The target is the phosphate uptake regulator PhoU from Ignisphaera aggregans.

Target sequence: MTSDIVEPEIERVRLSLAEENIIEQIRNYMLRIHDVLQELETVLDDLFKDKRESARARLVKVYENFRSIYSTQSALARYVAKVSISISNGHYYLSMIDTLNSLTSGIHRLLLSLGLLSSARTSLGENTMLSLDTIVKQFREHTSHICVTLRLLVENPAKIPSTASMMEKSFDNMLFTLRTLYLDSNRVSQDPLLMNLLALLSALAHNLYDIGEKTVWLYAMRAP

Starting binder sequence: MSDFFSSDGSDEKFAFNLASRLINFLDDEDLDRLYEALERYEDSGGSPESLEDLKRVLMEFLA

Folding the sequences together gives this model.
Amino acid sequence: MTSDIVEPEIERVRLSLAEENIIEQIRNYMLRIHDVLQELETVLDDLFKDKRESARARLVKVYENFRSIYSTQSALARYVAKVSISISNGHYYLSMIDTLNSLTSGIHRLLLSLGLLSSARTSLGENTMLSLDTIVKQFREHTSHICVTLRLLVENPAKIPSTASMMEKSFDNMLFTLRTLYLDSNRVSQDPLLMNLLALLSALAHNLYDIGEKTVWLYAMRAP
Amino acid sequence: MSDFFSSDGSDEKFAFNLASRLINFLDDEDLDRLYEALERYEDSGGSPESLEDLKRVLMEFLA
Repeated sequence: MTSDIVEPEIERVRLSLAEENIIEQIRNYMLRIHDVLQELETVLDDLFKDKRESARARLVKVYENFRSIYSTQSALARYVAKVSISISNGHYYLSMIDTLNSLTSGIHRLLLSLGLLSSARTSLGENTMLSLDTIVKQFREHTSHICVTLRLLVENPAKIPSTASMMEKSFDNMLFTLRTLYLDSNRVSQDPLLMNLLALLSALAHNLYDIGEKTVWLYAMRAP
Repeated sequence: MSDFFSSDGSDEKFAFNLASRLINFLDDEDLDRLYEALERYEDSGGSPESLEDLKRVLMEFLA
């Protein structure tokens, strides 16, 4: 009995080397998004404590770090486009890249909208500031779940149903926070900056959910 | 055309409101241009010169 190869019952579950590389590059990109969101939590903590100058200085650094991500996004998109024609489910990886691009664009707008909010000197209610702080923490937490799920796709796919459940709960929590923000804004006359920010936050929550769902679908499509 | 902005101190409010609305329609390059104008305004402490620069950048997006 040779132990050279064990092929037939494993092949349908295993990723190709090209697929593993795409997933790893997507995970590395999402880790950079995670770090931007983590720094943004600190910006909002400073704003909540009425430390406007500290928040502005930190936001400048966060923005500059975010700007460096665009070259990575472009390189990743070009790479996936090139290899997708040679792998099964290549169109699905292209779909993930499109959603990732939407997420990145949404974060760009979020950073700018927070910059405007910081500059406007408009007083926000304490509950509104707390909810803004909460939703950004929830975005970071969901991004962390996506990164774990992408790692598990390669290393231990059997655990993905557990992280899929966690991402579903995480999205429910984001929707609850967004509804709270919406209700608070309607009880107090809010300026247009906050209303536009709420729309951006809603779109971001859905982008994060969509990326998470697409990650789970990569597992589901390969299950026997 | 200059009716978008008044000289009575509400120009800052109108500029920020306009910028907020435009964010959804700008590409990443124009978002960067808006960010840089906003940072120059903040670095100057809200100088009249930097406010006029911010207003000019916003009007260019509308052209």

All structures and effects on binding here come from prediction, so they are plausible estimates rather than measurements.

## Mutant 1

What does Phe16Ile/Arg21Ile/Asp28Glu/Asp32Ala do to the starting binder? It is predicted to destabilize the complex, so the starting design remains the current lead. In the first helix, Ile16 keeps target Ala120 but loses Leu116 and Ser119, while position 21 stays marginal. In the second, Glu28 adds a hydrogen bond to target Ser105, but Ala32 gives up the salt bridge to target Arg67 and hydrogen bonds to Tyr63 and His108. The losses probably outweigh the gain.

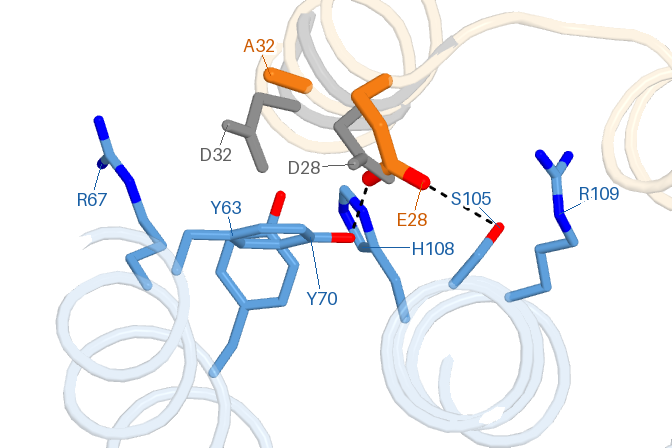
Asp28Glu/Asp32Ala near target Tyr63, Arg67, Tyr70 and His108, with old side chains gray, new ones orange and target residues blue. Here and below, any dashes link polar atoms that lie close in one sampled model; some don't hold up in repeat predictions, and the text doesn't count them.

## Mutant 2

How does Ala19Met/Leu26His/Asp28Asn/Asp32Glu fare? This mutant is predicted to be severely damaging, and it yields no reliable bound structure. In the current lead, Ala19 rests against target Leu116, Leu26 makes a backbone hydrogen bond to target Arg109, and both aspartates bond to target His108. Methionine may crowd the alanine's site, but no single mutation can be blamed.

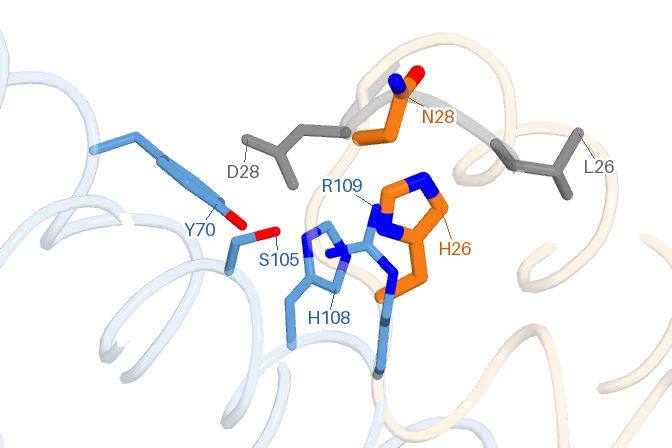
Leu26His/Asp28Asn overlaid on the lead's pose, near target Tyr70, His108 and Arg109.

## Mutant 3

What follows from Asn17Leu/Arg21Lys/Asp32Ser/Leu34Ile? The combination is predicted to be damaging. Leu17 and Ile34 preserve contact with target Pro192 and Leu112, respectively, while position 21 loses its faint contacts and binder Ser20 loses target Leu193. Ser32 still bonds to target Tyr63, but no longer to His108 or Arg67. As in the first mutant, removing this negative charge may contribute.

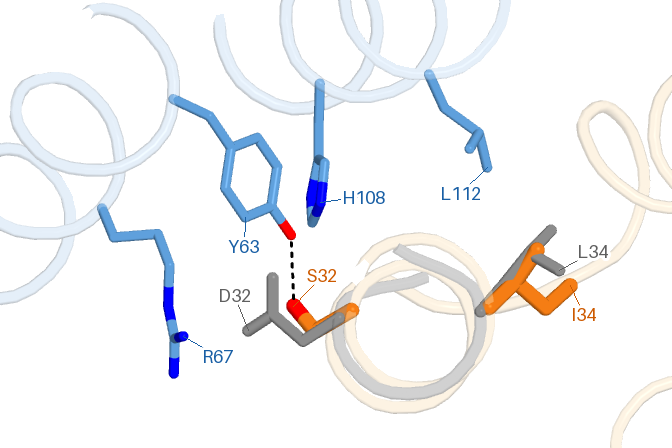
Asp32Ser/Leu34Ile beside target Tyr63, Arg67, His108 and Leu112.

## Mutant 4

What is the effect of Ser20Asp/Leu26Val/Asp28Glu/Glu42Arg? It is predicted to destabilize the complex greatly, leaving the binder's placement uncertain. Ser20 normally touches target Leu193 and hydrogen-bonds to Asn196, while Glu42 lies against target Arg56 and bonds to Ser119. A charge beside a leucine, or an arginine facing another arginine, could be costly, though the mutations at 26 and 28 may also matter.

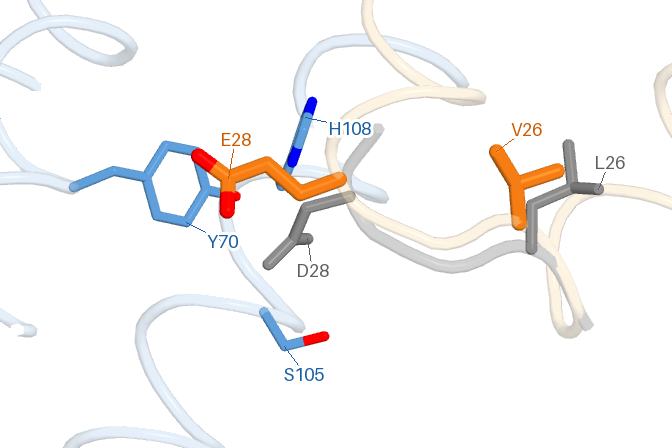
Asp28Glu/Leu26Val superimposed on the lead's pose, with target Tyr70, Ser105 and His108.

## Mutant 5

What happens with Ile23Val alone? The model predicts that it destabilizes the complex. Valine preserves this first-helix position's backbone hydrogen bond to target Arg109 and its packing against Arg109 and Leu112. Contact with target Ser113 disappears, however, and binder Leu31 loses target Leu112. One carbon fewer probably leaves the site underfilled.

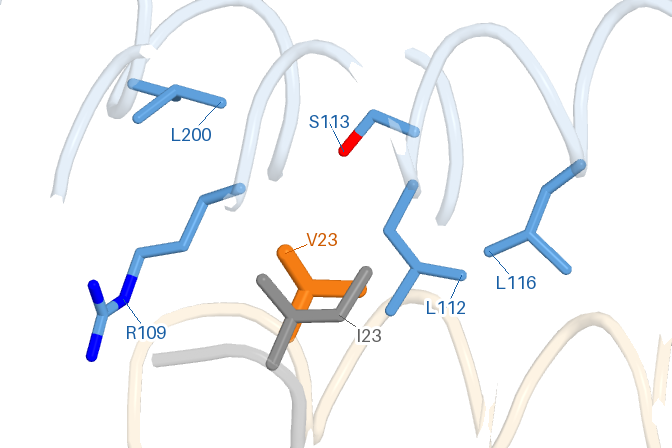
Ile23Val among target Arg109, Leu112, Ser113 and Leu116.

## Mutant 6

And Ile23Met, at the same position? Methionine is predicted to be highly damaging, with no dependable binding arrangement. It is hydrophobic like isoleucine, but longer and unbranched. Together with the milder valine result, this suggests that the site formed by target Arg109, Leu112 and Ser113 is sensitive to shape and prefers a compact, branched side chain.

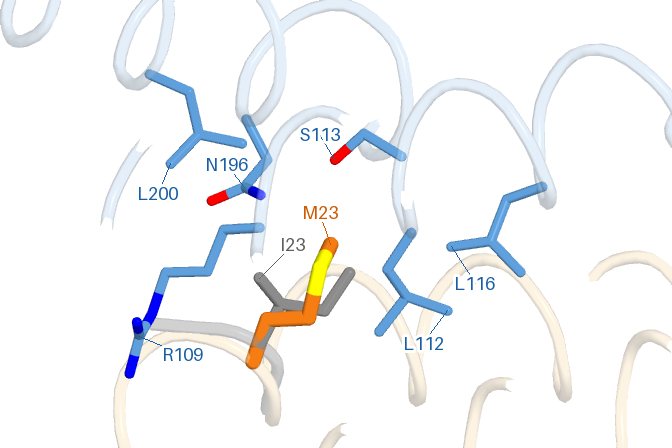
Ile23Met with target Arg109, Leu112, Ser113 and Leu116.

## Mutant 7

How does the complex respond to Glu39Asp? The mutation is predicted to be tolerated, with no clear gain, and the current lead keeps Glu39. Either acid forms a salt bridge from the second helix to target Arg56. The flexible arginine presumably accommodates the shorter reach.

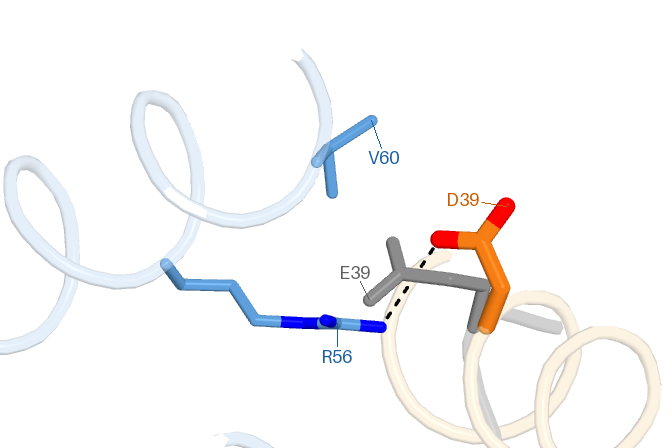
Glu39Asp next to target Arg56 and Val60.

## Mutant 8

What about Asp28Pro? Predicted stability is essentially unchanged, and the mutation is not carried forward. Proline loses the hydrogen bonds to target Tyr70 and His108, retaining only packing against Tyr70. Those bonds therefore seem dispensable, or perhaps proline compensates, since its rigid ring often suits the start of a helix, where this residue sits.

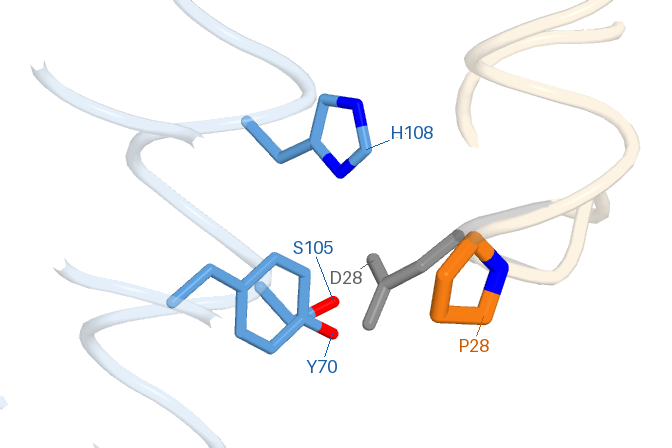
Asp28Pro facing target Tyr70, Ser105 and His108.

## Mutant 9

What does Leu26Asp do in the loop between those helices? It is predicted to destabilize the complex sharply, and no trustworthy bound model emerges. Leu26 bonds to target Arg109 through the backbone, which aspartate could also do, so the contacts do not explain the result. The leucine side chain may help hold the binder's loop in shape.

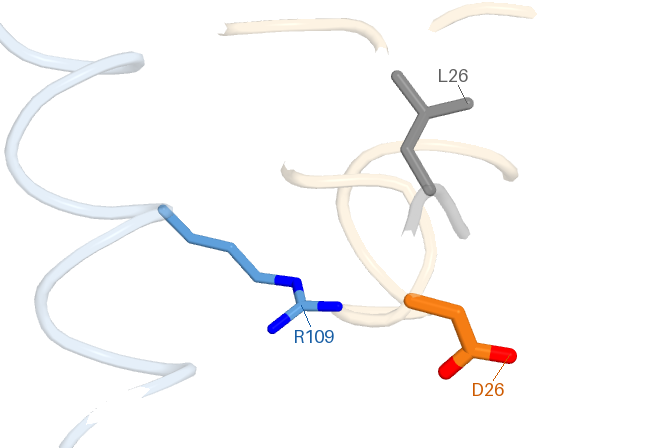
Leu26Asp placed on the lead's pose, beside target Arg109.

## Mutant 10

What comes of Asn17His? Histidine is predicted to be tolerated, but the current lead stays as it is. The ring keeps asparagine's contact with target Pro192 and also reaches Leu193. An extra contact evidently need not improve the prediction.

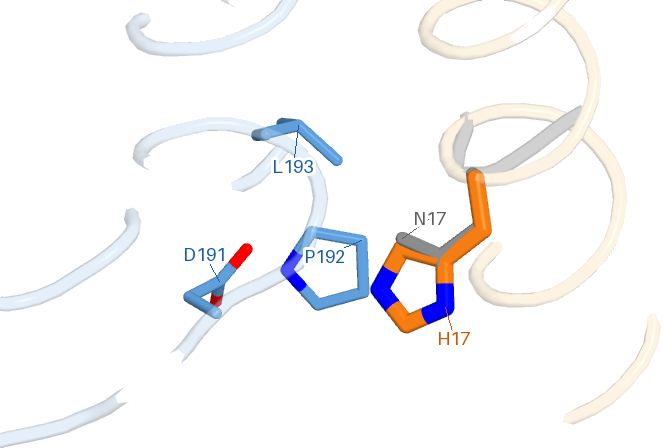
Asn17His near target Asp191, Pro192 and Leu193.

## Mutant 11

How does Phe16Leu compare? It is predicted to be neutral, and Phe16 is retained. Leucine still meets target Ser119 and Ala120, although it loses Leu116. An aromatic ring appears unnecessary here if a sizable hydrophobic side chain takes its place.

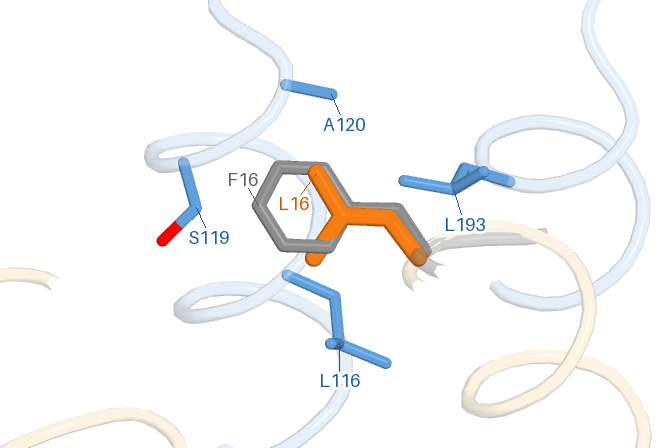
Phe16Leu with target Leu116, Ser119, Ala120 and Leu193.

## Mutant 12

And what of Phe16Asn? This mutant is predicted to be very damaging, and the model cannot settle on how it binds. Asparagine resembles leucine in shape but carries a polar amide. The contrast suggests that the patch around target Leu116, Ser119 and Ala120 needs nonpolar cover.

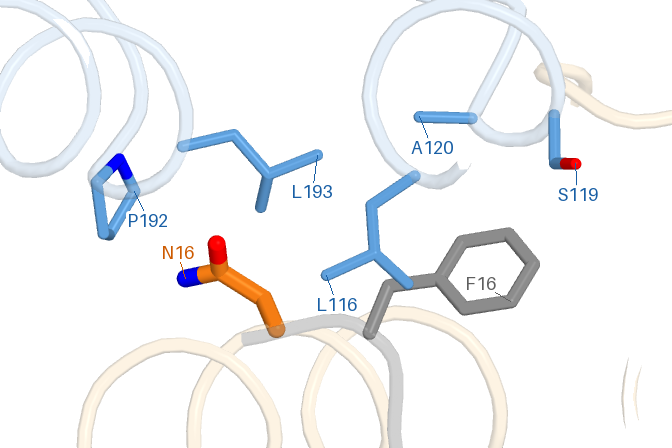
Phe16Asn overlaid on the lead's pose, near target Leu116, Ser119 and Ala120.

## Mutant 13

What does Tyr35Trp change? It is predicted to stabilize the complex substantially, and it becomes the current lead. Tyrosine in this second-helix position touches target Tyr63 and Leu112, and tryptophan extends that contact to Leu59 and Val60. Its larger ring system probably fills a hydrophobic hollow more completely. Elsewhere, binder Phe16 and Asn17 gain target Leu193, while binder Asp43 loses its salt bridge to target Arg56.

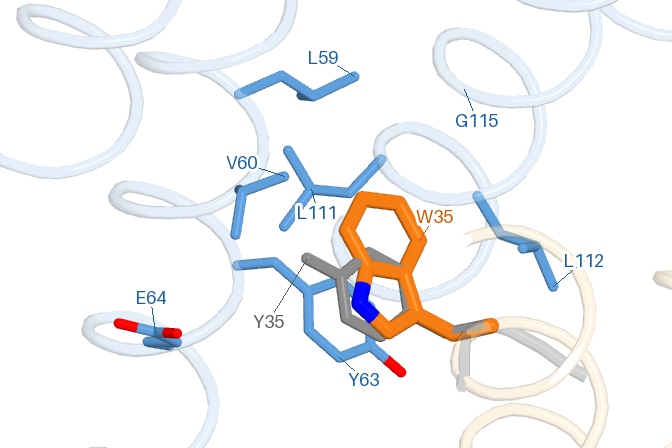
Tyr35Trp among target Leu59, Val60, Tyr63 and Leu112.

## Mutant 14

With Trp35 in place, how does Phe16His/Leu31Asp/Leu34Gln/Glu39Gln fare? It is predicted to destabilize the complex severely, giving no credible bound arrangement. In the current lead, Phe16 covers target Ser119, Ala120 and Leu193, both leucines meet target Leu112, and Glu39 pairs with target Arg56. Making the hydrophobic positions polar while neutralizing the acid probably removes too much, though each mutation's share is unknown.

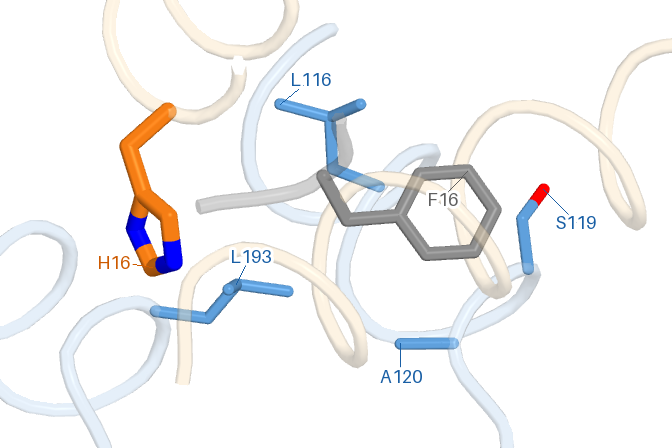
Phe16His superimposed on the lead's pose, with target Leu116, Ser119, Ala120 and Leu193.

## Mutant 15

What results from Lys13Arg/Phe16Val/Leu38Ile/Glu42Asp? The set is predicted to be damaging and is not kept. Arg13, like the lysine, finds no stable partner. Val16 reaches only target Ala120, Ile38 keeps target Leu116 but loses Gly115, and Asp42 loses the hydrogen bond to target Ser119. Binder Asn17 and Ile23 also shed contacts. New contacts with target Pro192 and a restored bridge from binder Asp43 to target Arg56 apparently cannot offset the thinner packing.

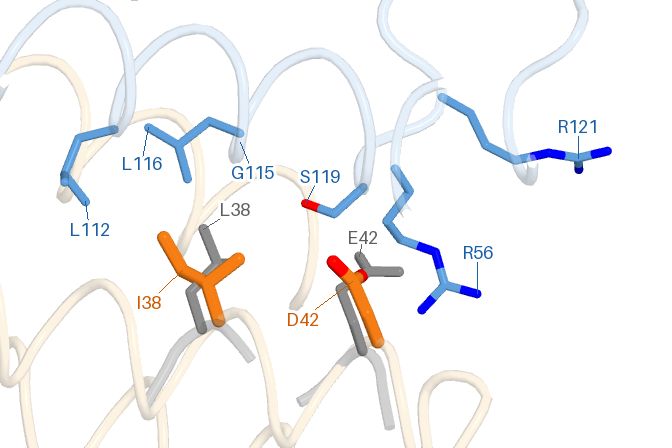
Leu38Ile/Glu42Asp near target Arg56, Gly115, Leu116 and Ser119.

## Mutant 16

What is the outcome of Ala19Pro/Asp28Gln/Glu39Asn/Glu42Asn? A large destabilization is predicted, with the binding geometry left unresolved. Proline replaces the alanine touching target Leu116 and, in mid-helix, may disrupt the backbone. The other mutations remove acids near target His108 and Arg56, including the Glu39 salt bridge. Either effect could contribute.

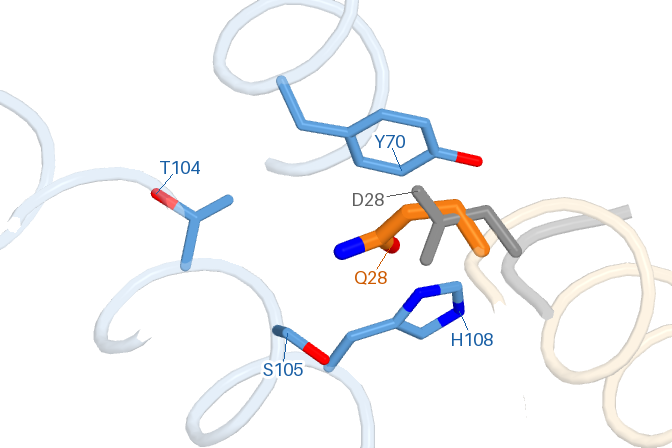
Asp28Gln beside target Tyr70, Ser105 and His108.

## Mutant 17

How does Lys13Arg/Ile23Val/Asn24Gln/Leu38Asn perform? It is predicted to be advantageous and becomes the current lead. Arg13 now forms a salt bridge to target Asp191. Gln24, replacing a marginal asparagine, hydrogen-bonds to target Asn196 and makes a backbone hydrogen bond with Arg109. Asn38 keeps the leucine's contact with target Leu116 and adds hydrogen bonds to Ser119 and the Gly115 backbone. Binder Phe16 gains target Leu116, and binder Tyr41 replaces Glu42 in packing against target Ser119.

Val23 loses target Ser113 and Leu116. Since Ile23Val alone is predicted to be damaging, the new polar contacts may outweigh its cost, but no one mutation can take the credit.

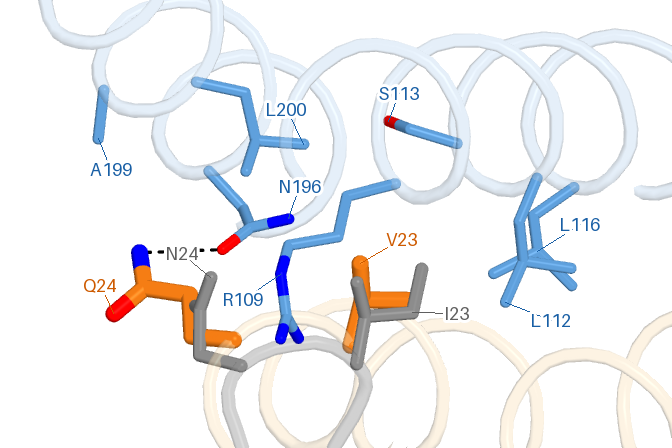
Ile23Val/Asn24Gln with target Arg109, Leu112, Ser113 and Asn196.

## What the target asks of a binder

The best design overall carries Lys13Arg/Ile23Val/Asn24Gln/Tyr35Trp/Leu38Asn. It is predicted to form a much more stable complex than the starting binder, and its interface is modelled with confidence.

Final binder sequence: MSDFFSSDGSDERFAFNLASRLVQFLDDEDLDRLWEANERYEDSGGSPESLEDLKRVLMEFLA

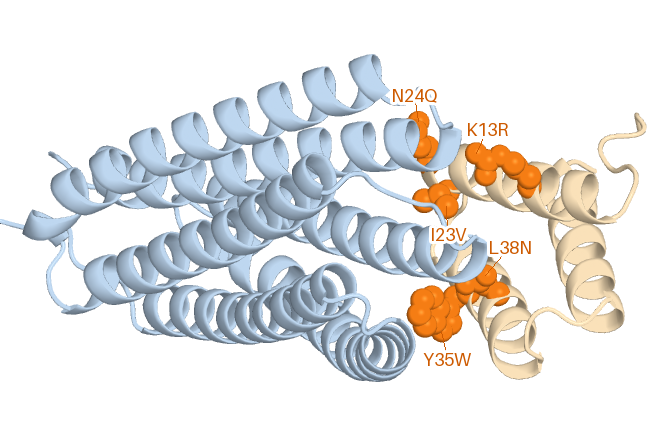
The whole final complex, with the target pale blue, the binder pale orange and side chains that differ from the start as orange spheres.

The predictions favor a well-fitted hydrophobic center. Tryptophan at binder position 35, against target Leu59, Val60, Tyr63 and Leu112, is the clearest single gain. Position 16 suits phenylalanine or leucine, and position 23 a compact, branched residue, with isoleucine preferred in a direct comparison. Leu26 appears important in the loop. Ala19, Leu31 and Leu34 complete the packing against target Leu116 and Leu112, though they are never varied alone.

Around that center, the predictions favor polar groups with partners: an acid at binder position 39 for target Arg56, and probably Asp32 for target Arg67 and Glu42 for target Arg52 and Ser119. Arg13, Gln24 and Asn38 have support only as part of a combination, while positions 17 and 28 allow some variation.

The predictions argue against asparagine at binder position 16, methionine at 23 and aspartate at 26. Less directly, they disfavor proline within the first helix, polar replacements for Leu31 and Leu34, and removing the acids that face the target's arginines.